A patch rich in arginine and lysine poses a particular chemical problem: these side chains end in a positive charge but reach it through a long, nonpolar stem, so a binder must accommodate both. The site addressed here, on a bacterial tyrosyl-tRNA synthetase, was a largely helical patch of this kind, and the binder was an antibody Fv. All structures and effects on binding described below were computed, not measured.

Target sequence: MLEFCLGEVTFPVKLAYLLSASGLCPSSSEGRRQIKGGAVRLDGDHLEDINGEYTQPGDLEGKVLQVGKKKFIRFTVD

Starting design: VH: EVQLVQSGAEVKKPGESLKISCQAFGYTDTDYFIEWIRQMPGQGLEWIGLIFLSDSDTNYNENFKGQATLSADKSSSTAYLQWSSLKASDTAMYFCAREDYSYGYGFAFAYWGQGTMVTVSS VL: DVVMTQTPLSLPVTPGEPASISCTSGQSLVDSNGNTLLHWYLQKPGQSPKLLIYKVSNRASGVPDRFSGSGSGTDFTLKISRVEAEDVGVYFCSQRLGDPATFGQGTKLEIK

Predicted structure:
């Protein structure tokens, strides 16, 4: 499974930006469309807030972000 | 009901700049894209770009990067399209549009402004 | 960019007769959730485009049932079972698989 290091982003961070920065979506605007379309999951849970935001790495560390059935990344800290 | 109201027609000379507006009515939040589409006389539709009103996040058609600039004033639910150094070939009707973010519409452009005619001639 | 190709570009029709417009996409329009993001718009003379059909076959609010859409993959069709004078205008197919949105060239429907 591909990994994405949370040290590469500044908190607080938008979910849409994480989708773009991790490469799951080609842009944050496409990320927002995927969130609204019901394609985005974190550890299997649907994420539906197109303005979703995370304030600290601990909210994400070790979790798996997913778009559709086939695109996955796992968050790491370093 | 959602309405998009655009600023009035413009007559410009080559080399001048353009700034046109699109104001959204009927919703209280800003968690939507306003998108811009132009139509040259007798021609099809070209997507220019989009802006997310609440944080001004943008994406542009590669064909218009460096020419088009999108901005927003979220307090008035207004998006702006700016165009630098107009050419006669930029003569077009400029539309703003919104997707219906109910996934049931498949991100179709459910709402369109009335259009702003921009004529560029010497 | 996803290329959208419409035929015919000009469609003169006798009132009461059927009309058919074809749209072909350069790639599959099926998204990651299995929806096909092909839409049709009608631009009546002097007006903005308006959503006619979304997701291949779903009529937008207020659209008469004489309009129908079909197709799959890359080949799509809009049909009007009996053309009325109010149906004149330019019909566009469009995709919203991603950015940019792209449109067919348009089909101008006229009464002969």
């Amino acid at each position: 499974m591909l990994e994405f290091c949370l040290g590469e982003v500044t908190f607080p961070v938008k979910l849409a930006y994480l989708l773009s920065a991790s490469g799951l979506c080609p842009s944050s605007s496409e990320g927002r469309r995927q969130i609204k379309g019901g394609a985005v999951r974190l550890d299997g849970d649907h994420l539906e807030d197109i303005n979703g935001e995370y304030t600290q790495p601990g909210d994400l560390e070790g979790k798996v972000l997913q778009v559709g059935k086939k695109k996955f990344i796992r968050f790491t800290v370093d | 009901e959602v309405q998009l109201v655009q600023s009035g027609a413009e007559v410009k000379k080559p080399g001048e700049s353009l700034k046109i507006s699109c104001q959204a009515f009927g919703y209280t939040d800003t968690d939507y894209f306003i998108e811009w589409i132009r139509q040259m006389p007798g021609q099809g539709l070209e997507w220019i770009g989009l802006i997310f009103l609440s944080d001004s996040d943008t994406n542009y058609n590669e064909n218009f990067k460096g020419q088009a600039t999108l901005s927003a004033d979220k307090s008035s639910s207004t998006a702006y399209l700016q165009w630098s150094s107009l050419k006669a070939s930029d003569t077009a009707m400029y539309f703003c549009a919104r997707e219906d973010y109910s996934y049931g519409y498949g991100f179709a452009f459910a709402y369109w402004g009335q259009g702003t005619m921009v004529t560029v001639s010497s | 960019d996803v290329v959208m190709t419409q035929t015919p570009l000009s469609l003169p029709v006798t009132p009461g007769e059927p009309a058919s417009i074809s749209c072909t996409s350069g790639q599959s329009l099926v998204d990651s959730n299995g929806n096909t993001l092909l839409h049709w718009y009608l631009q009546k003379p002097g007006q903005s485009p308006k959503l006619l059909i979304y997701k291949v076959s779903n009529r937008a609010s207020g659209v008469p049932d004489r309009f129908s859409g079909s197709g799959s993959g890359t080949d799509f069709t809009l049909k009007i079972s009996r053309v009325e004078a109010e149906d004149v205008g330019v019909y566009f197919c469009s995709q919203r698989l991603g950015d940019p949105a792209t449109f067919g060239q348009g089909t101008k429907l006229e009464i002969k």

Residues are numbered sequentially along each chain. Binder residues carry HC or LC, for the heavy or light chain, and unprefixed residues belong to the target. Each variant was made from, and compared with, the working design, meaning the best one so far.

## HC Asp57Gly/Phe107Trp

With HC Asp57Gly/Phe107Trp, the binder was predicted to hold the target far less firmly. HC Asp57 in CDR-H2 had hydrogen-bonded to Ser28 and formed a salt bridge with Arg32, while HC Phe107 in CDR-H3 had rested against Arg33. The variant could not be placed reliably on the target. Lost charge, added bulk or both may have been responsible.

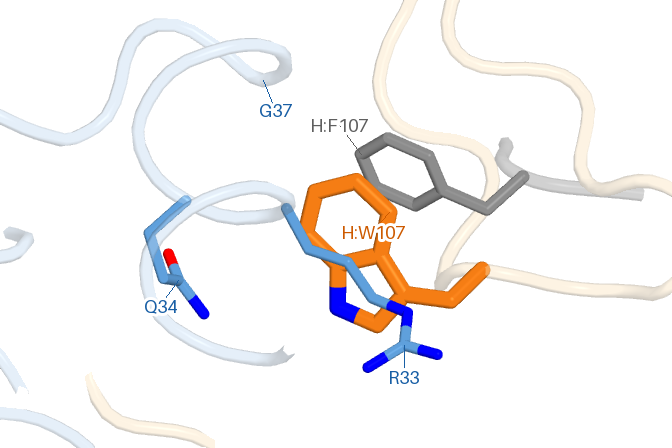
HC Phe107Trp beside Arg33, Gln34 and Gly37, with the old side chain in gray, the new one in orange and target residues in blue. Only one of the repeated predictions is pictured each time, with dashes for its possible hydrogen bonds; the text follows the consensus of the predictions, so the two can differ.

## LC Asn33Tyr

LC Asn33Tyr was expected to weaken binding. In CDR-L1, the asparagine's hydrogen bond to the Gly37 backbone gave way to bonds with the Gly38 and Ala39 backbones and packing on Ala39. HC Tyr105 replaced HC Tyr103 against Gly37, and HC Glu99 lost its salt bridge to Arg33. The large ring perhaps gained its contacts by disturbing the neighboring fit.

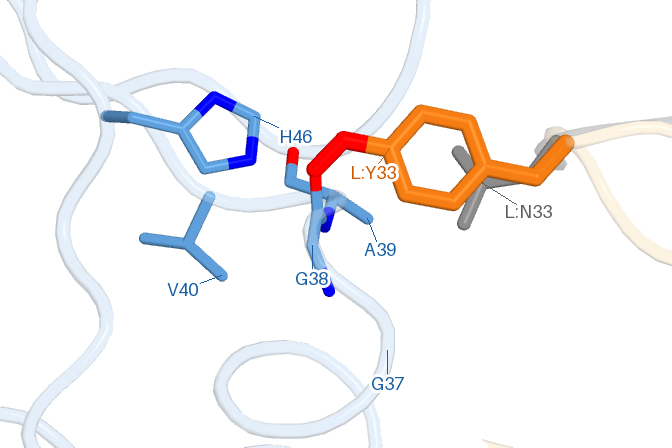
LC Asn33Tyr with Gly37, Gly38, Ala39, Val40 and His46.

## HC Phe33Ile

For HC Phe33Ile, computed affinity was much lower than that of the working design. This CDR-H1 phenylalanine had packed against Ser29 and Arg32, and no dependable pose emerged without it. Isoleucine is also hydrophobic, which suggested that the flat aromatic face mattered.

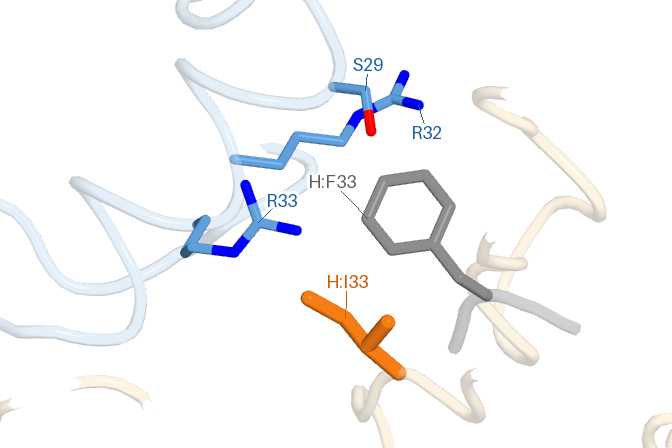
HC Phe33Ile with Ser29, Arg32 and Arg33.

## HC Tyr103Gln/LC Asn33Thr

The HC Tyr103Gln/LC Asn33Thr variant was predicted to bind about as tightly as the working design, and it was not retained. The CDR-H3 tyrosine had lain against Gly37, whereas glutamine made no stable contact. Threonine exchanged the hydrogen bond to Gly37 for packing on Ala39. The salt bridge from HC Glu99 to Arg33 vanished again, so its loss alone was unlikely to explain the LC Asn33Tyr result.

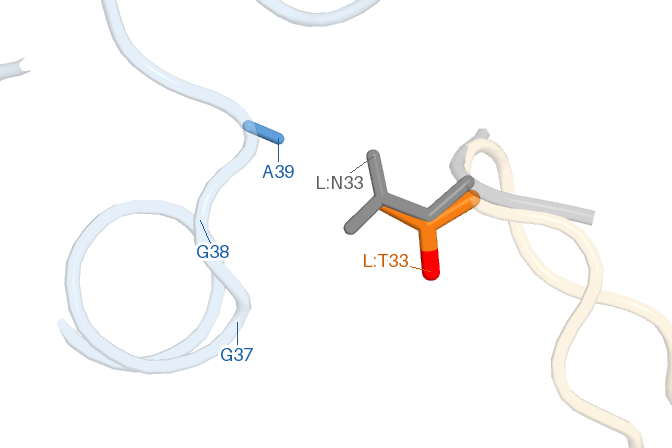
LC Asn33Thr with Gly37, Gly38 and Ala39.

## HC Tyr103Trp/LC Arg96Asn

The prediction for HC Tyr103Trp/LC Arg96Asn was that binding went down. Tryptophan lost the tyrosine's contact with Gly37. In CDR-L3, asparagine removed a positive charge near Arg33 but formed no lasting contact, and HC Glu35 gained a salt bridge to Arg33. These apparently favorable electrostatic changes left the decline unexplained.

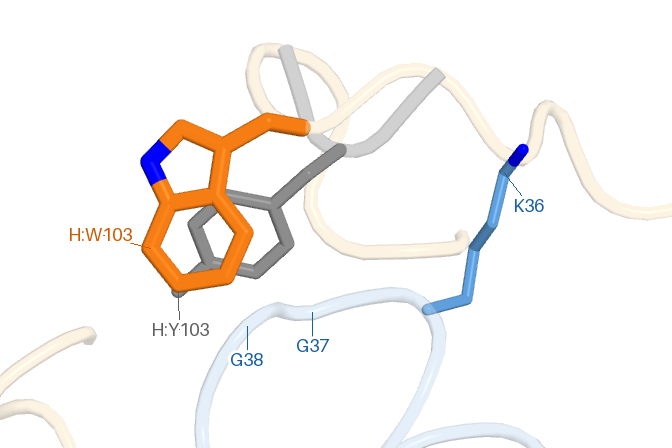
HC Tyr103Trp with Lys36, Gly37 and Gly38.

## HC Tyr103His/LC Arg96Pro

With HC Tyr103His/LC Arg96Pro, the modelled hold on the target was far weaker. The mutations replaced the ring against Gly37 and the like charge near Arg33, and the complex had no well-defined arrangement. Proline may have distorted CDR-L3, although its effect could not be separated from that of histidine.

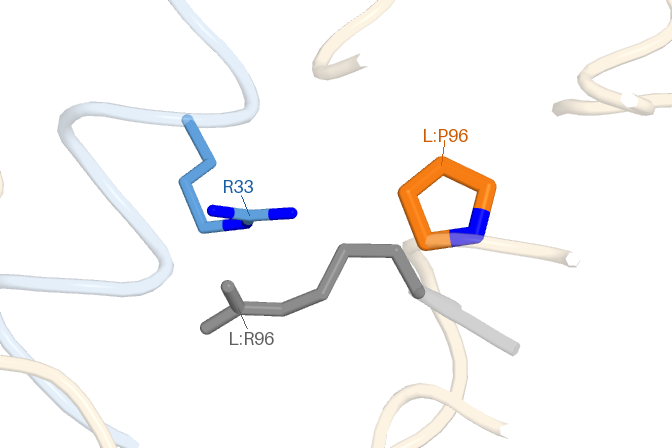
LC Arg96Pro with Arg33.

## HC Asp55Tyr/LC Asp99Phe

HC Asp55Tyr/LC Asp99Phe was expected to weaken binding severely. HC Asp55 in CDR-H2 had paired with Arg32, and LC Asp99 in CDR-L3 with Arg33, besides hydrogen-bonding to Ser29. No trustworthy pose was obtained, plausibly because both arginines had lost a countercharge that an aromatic ring could not supply.

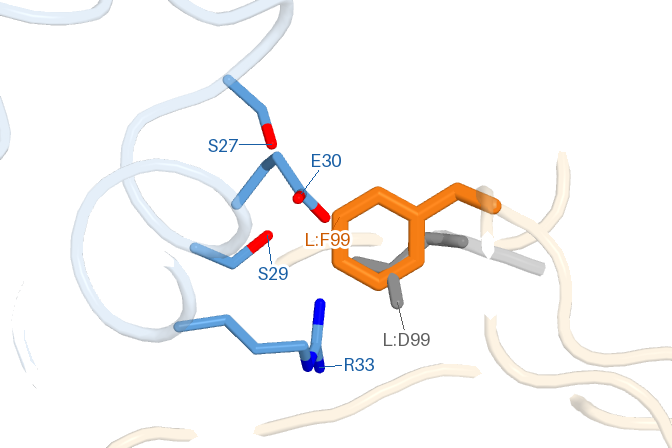
LC Asp99Phe, laid onto the earlier design's pose, with Ser27, Ser29, Glu30 and Arg33.

## LC Asp99Glu

For LC Asp99Glu, computed affinity was higher, and the variant became the working design. Glutamate kept the hydrogen bond to Ser29 and the salt bridge to Arg33. It added hydrogen bonds to Ser27 and, through a backbone group, to Glu30, against which it also packed. One extra methylene apparently gave enough reach to outweigh the proximity of Glu30's negative charge.

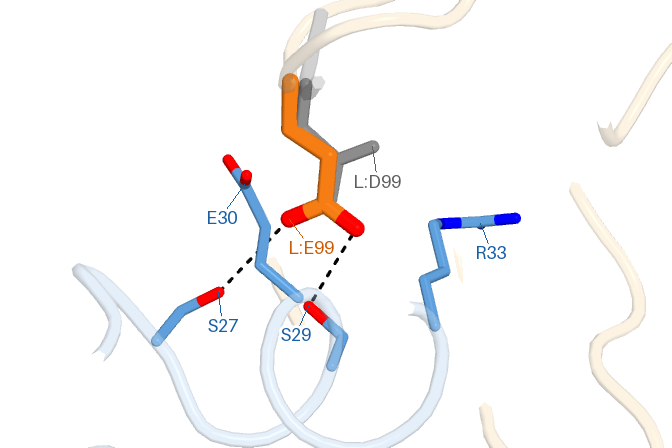
LC Asp99Glu with Ser27, Ser29, Glu30 and Arg33.

## LC Leu97Lys

Taken alone, LC Leu97Lys was predicted to bind about as tightly as the working design, and it was not adopted. Both side chains at this CDR-L3 position only grazed Glu30, so the new positive charge seemingly found no useful partner.

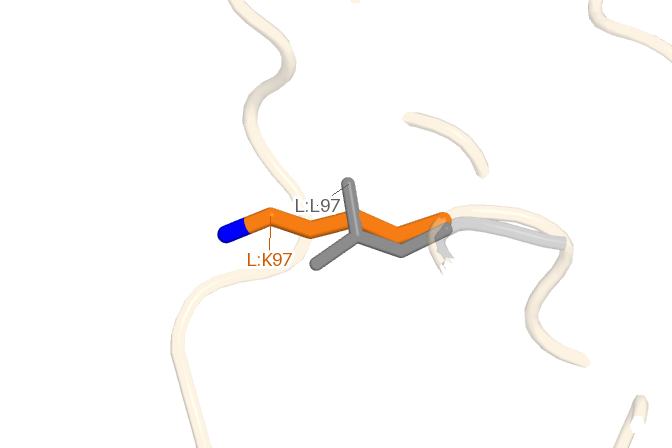
LC Leu97Lys, with no target residue close enough to be drawn.

## HC Phe52Asp/LC Leu97Tyr

The prediction for HC Phe52Asp/LC Leu97Tyr was that binding fell sharply. HC Phe52 in CDR-H2 had packed on Arg32 and Ile50, whereas LC Leu97 had scarcely met Glu30. The variant's position on the target was uncertain. Replacing a ring with a charge beside nonpolar Ile50 was the likelier cause, though the pair could not establish this.

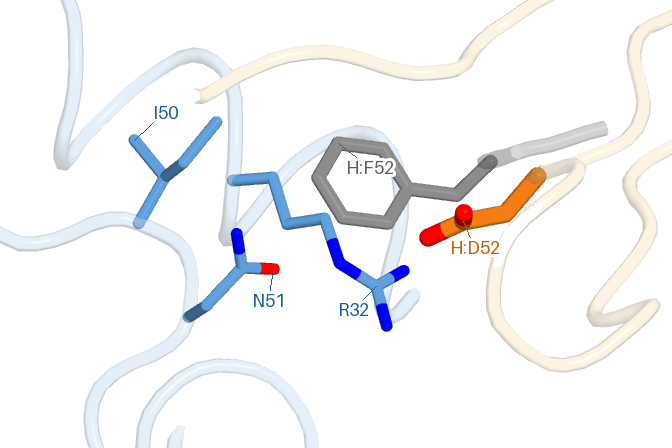
HC Phe52Asp with Arg32, Ile50 and Asn51.

## HC Ser102Tyr/Phe107Glu

With HC Ser102Tyr/Phe107Glu, the binder was modelled as holding the target much less firmly. In the working design, HC Phe107 packed on both Arg33 and Lys36, but glutamate only brushed Arg33. Tyrosine lost the serine's marginal contact with Lys36. Although HC Tyr101 now packed on Lys36, that lysine lost its salt bridge to HC Glu99, its backbone hydrogen bond with HC Asp100 and its packing with HC Tyr103. Together, the mutations appeared to loosen CDR-H3 despite the added complementary charge.

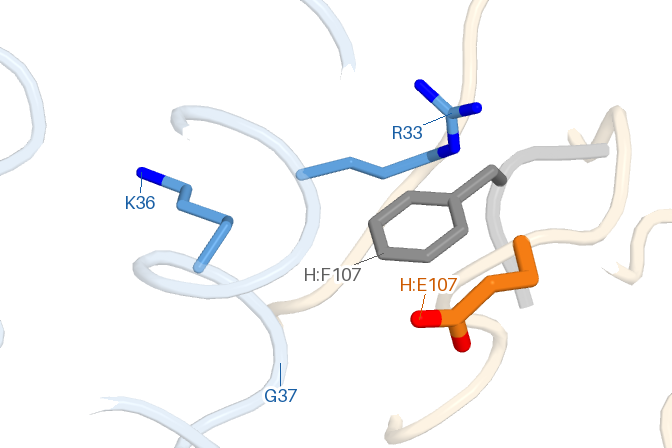
HC Phe107Glu with Arg33, Lys36 and Gly37.

## HC Asp57Ser

HC Asp57Ser was expected to weaken binding greatly. A hydrogen bond to Arg32 replaced the aspartate's salt bridge, the bond to Ser28 disappeared, and LC Asn33 gained packing on Ala39. A neutral hydroxyl seemed a poor substitute for the carboxylate, consistent with the earlier variant carrying glycine here.

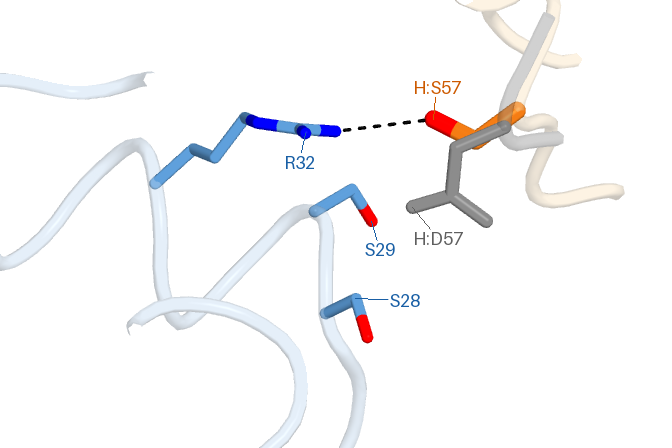
HC Asp57Ser with Ser28, Ser29 and Arg32.

## HC Phe52Leu

For HC Phe52Leu, computed affinity was far lower. Leucine still packed on Arg32 but no longer on Ile50. This single mutation suggested that the position needed a side chain broad enough to span both residues.

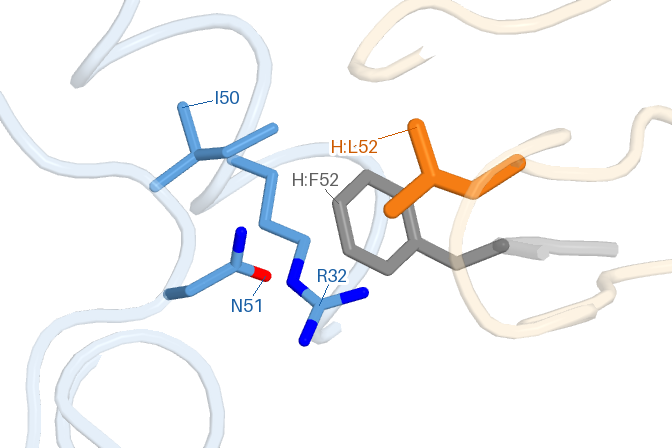
HC Phe52Leu with Arg32, Ile50 and Asn51.

## HC Tyr101Gln/LC Gly98Val

The HC Tyr101Gln/LC Gly98Val variant was predicted to bind more tightly, and it became the working design. In CDR-H3, glutamine preserved the tyrosine's backbone hydrogen bond with Lys36. In CDR-L3, valine approached Glu30 as marginally as glycine had. The contacts therefore did not explain the gain, and neither mutation could be credited alone.

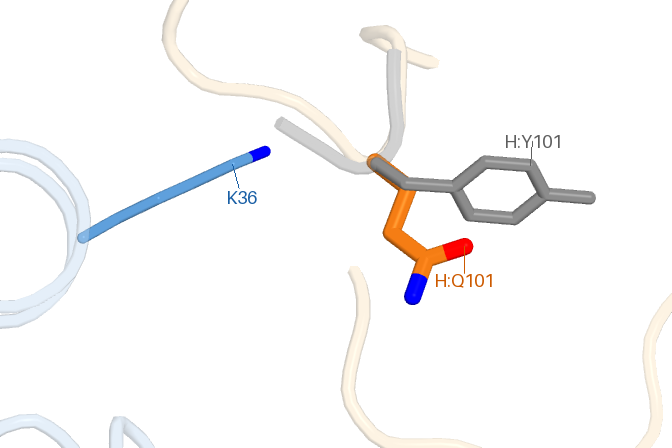
HC Tyr101Gln with Lys36.

## HC Phe52Gly/Ser54Leu

The prediction for HC Phe52Gly/Ser54Leu was that binding dropped steeply. Glycine gave up the packing on Arg32 and Ile50, while leucine traded serine's faint contact with Asn51 for an equally faint one with Lys14. Arg32 gained a salt bridge to HC Asp31 but lost the one to HC Asp57. As in the other variants lacking HC Phe52, the missing ring was a probable cause.

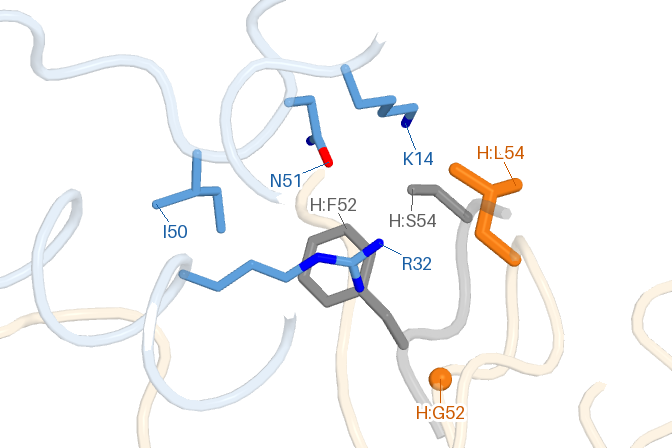
HC Phe52Gly/Ser54Leu with Lys14, Arg32, Ile50 and Asn51.

## The resulting design and its interface

The best design carried HC Tyr101Gln/LC Gly98Val/LC Asp99Glu. It was predicted to bind far better than the starting design, through a confidently modelled interface.

Final design: VH: EVQLVQSGAEVKKPGESLKISCQAFGYTDTDYFIEWIRQMPGQGLEWIGLIFLSDSDTNYNENFKGQATLSADKSSSTAYLQWSSLKASDTAMYFCAREDQSYGYGFAFAYWGQGTMVTVSS VL: DVVMTQTPLSLPVTPGEPASISCTSGQSLVDSNGNTLLHWYLQKPGQSPKLLIYKVSNRASGVPDRFSGSGSGTDFTLKISRVEAEDVGVYFCSQRLVEPATFGQGTKLEIK

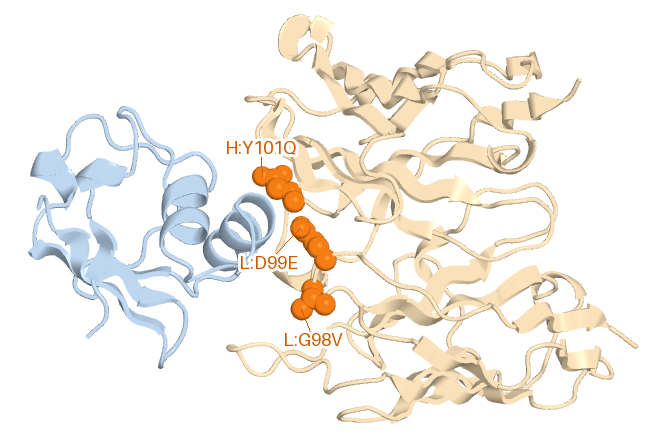
The whole final complex, with the target in pale blue, the binder in pale orange and side chains that differ from the start as orange spheres.

The predictions favored surrounding the target's basic residues with both carboxylates and aromatic rings. Arg32 paired with HC Asp55 and Asp57, Arg33 with HC Glu35, HC Glu99 and LC Glu99, and Lys36 with HC Glu99, while HC Phe33, Phe52 and Phe107 packed against these residues. Single mutations gave the clearest support for phenylalanine at HC positions 33 and 52, aspartate at HC position 57, and the longer glutamate at LC position 99, which also reached Ser27 and Glu30.

Some peripheral changes appeared tolerable, including lysine at LC position 97 and glutamine at HC position 103 together with threonine at LC position 33. The predictions argued against exchanging the central rings for aliphatic or acidic residues, neutralizing the partners of the target's arginines, or placing a bulky ring at LC position 33.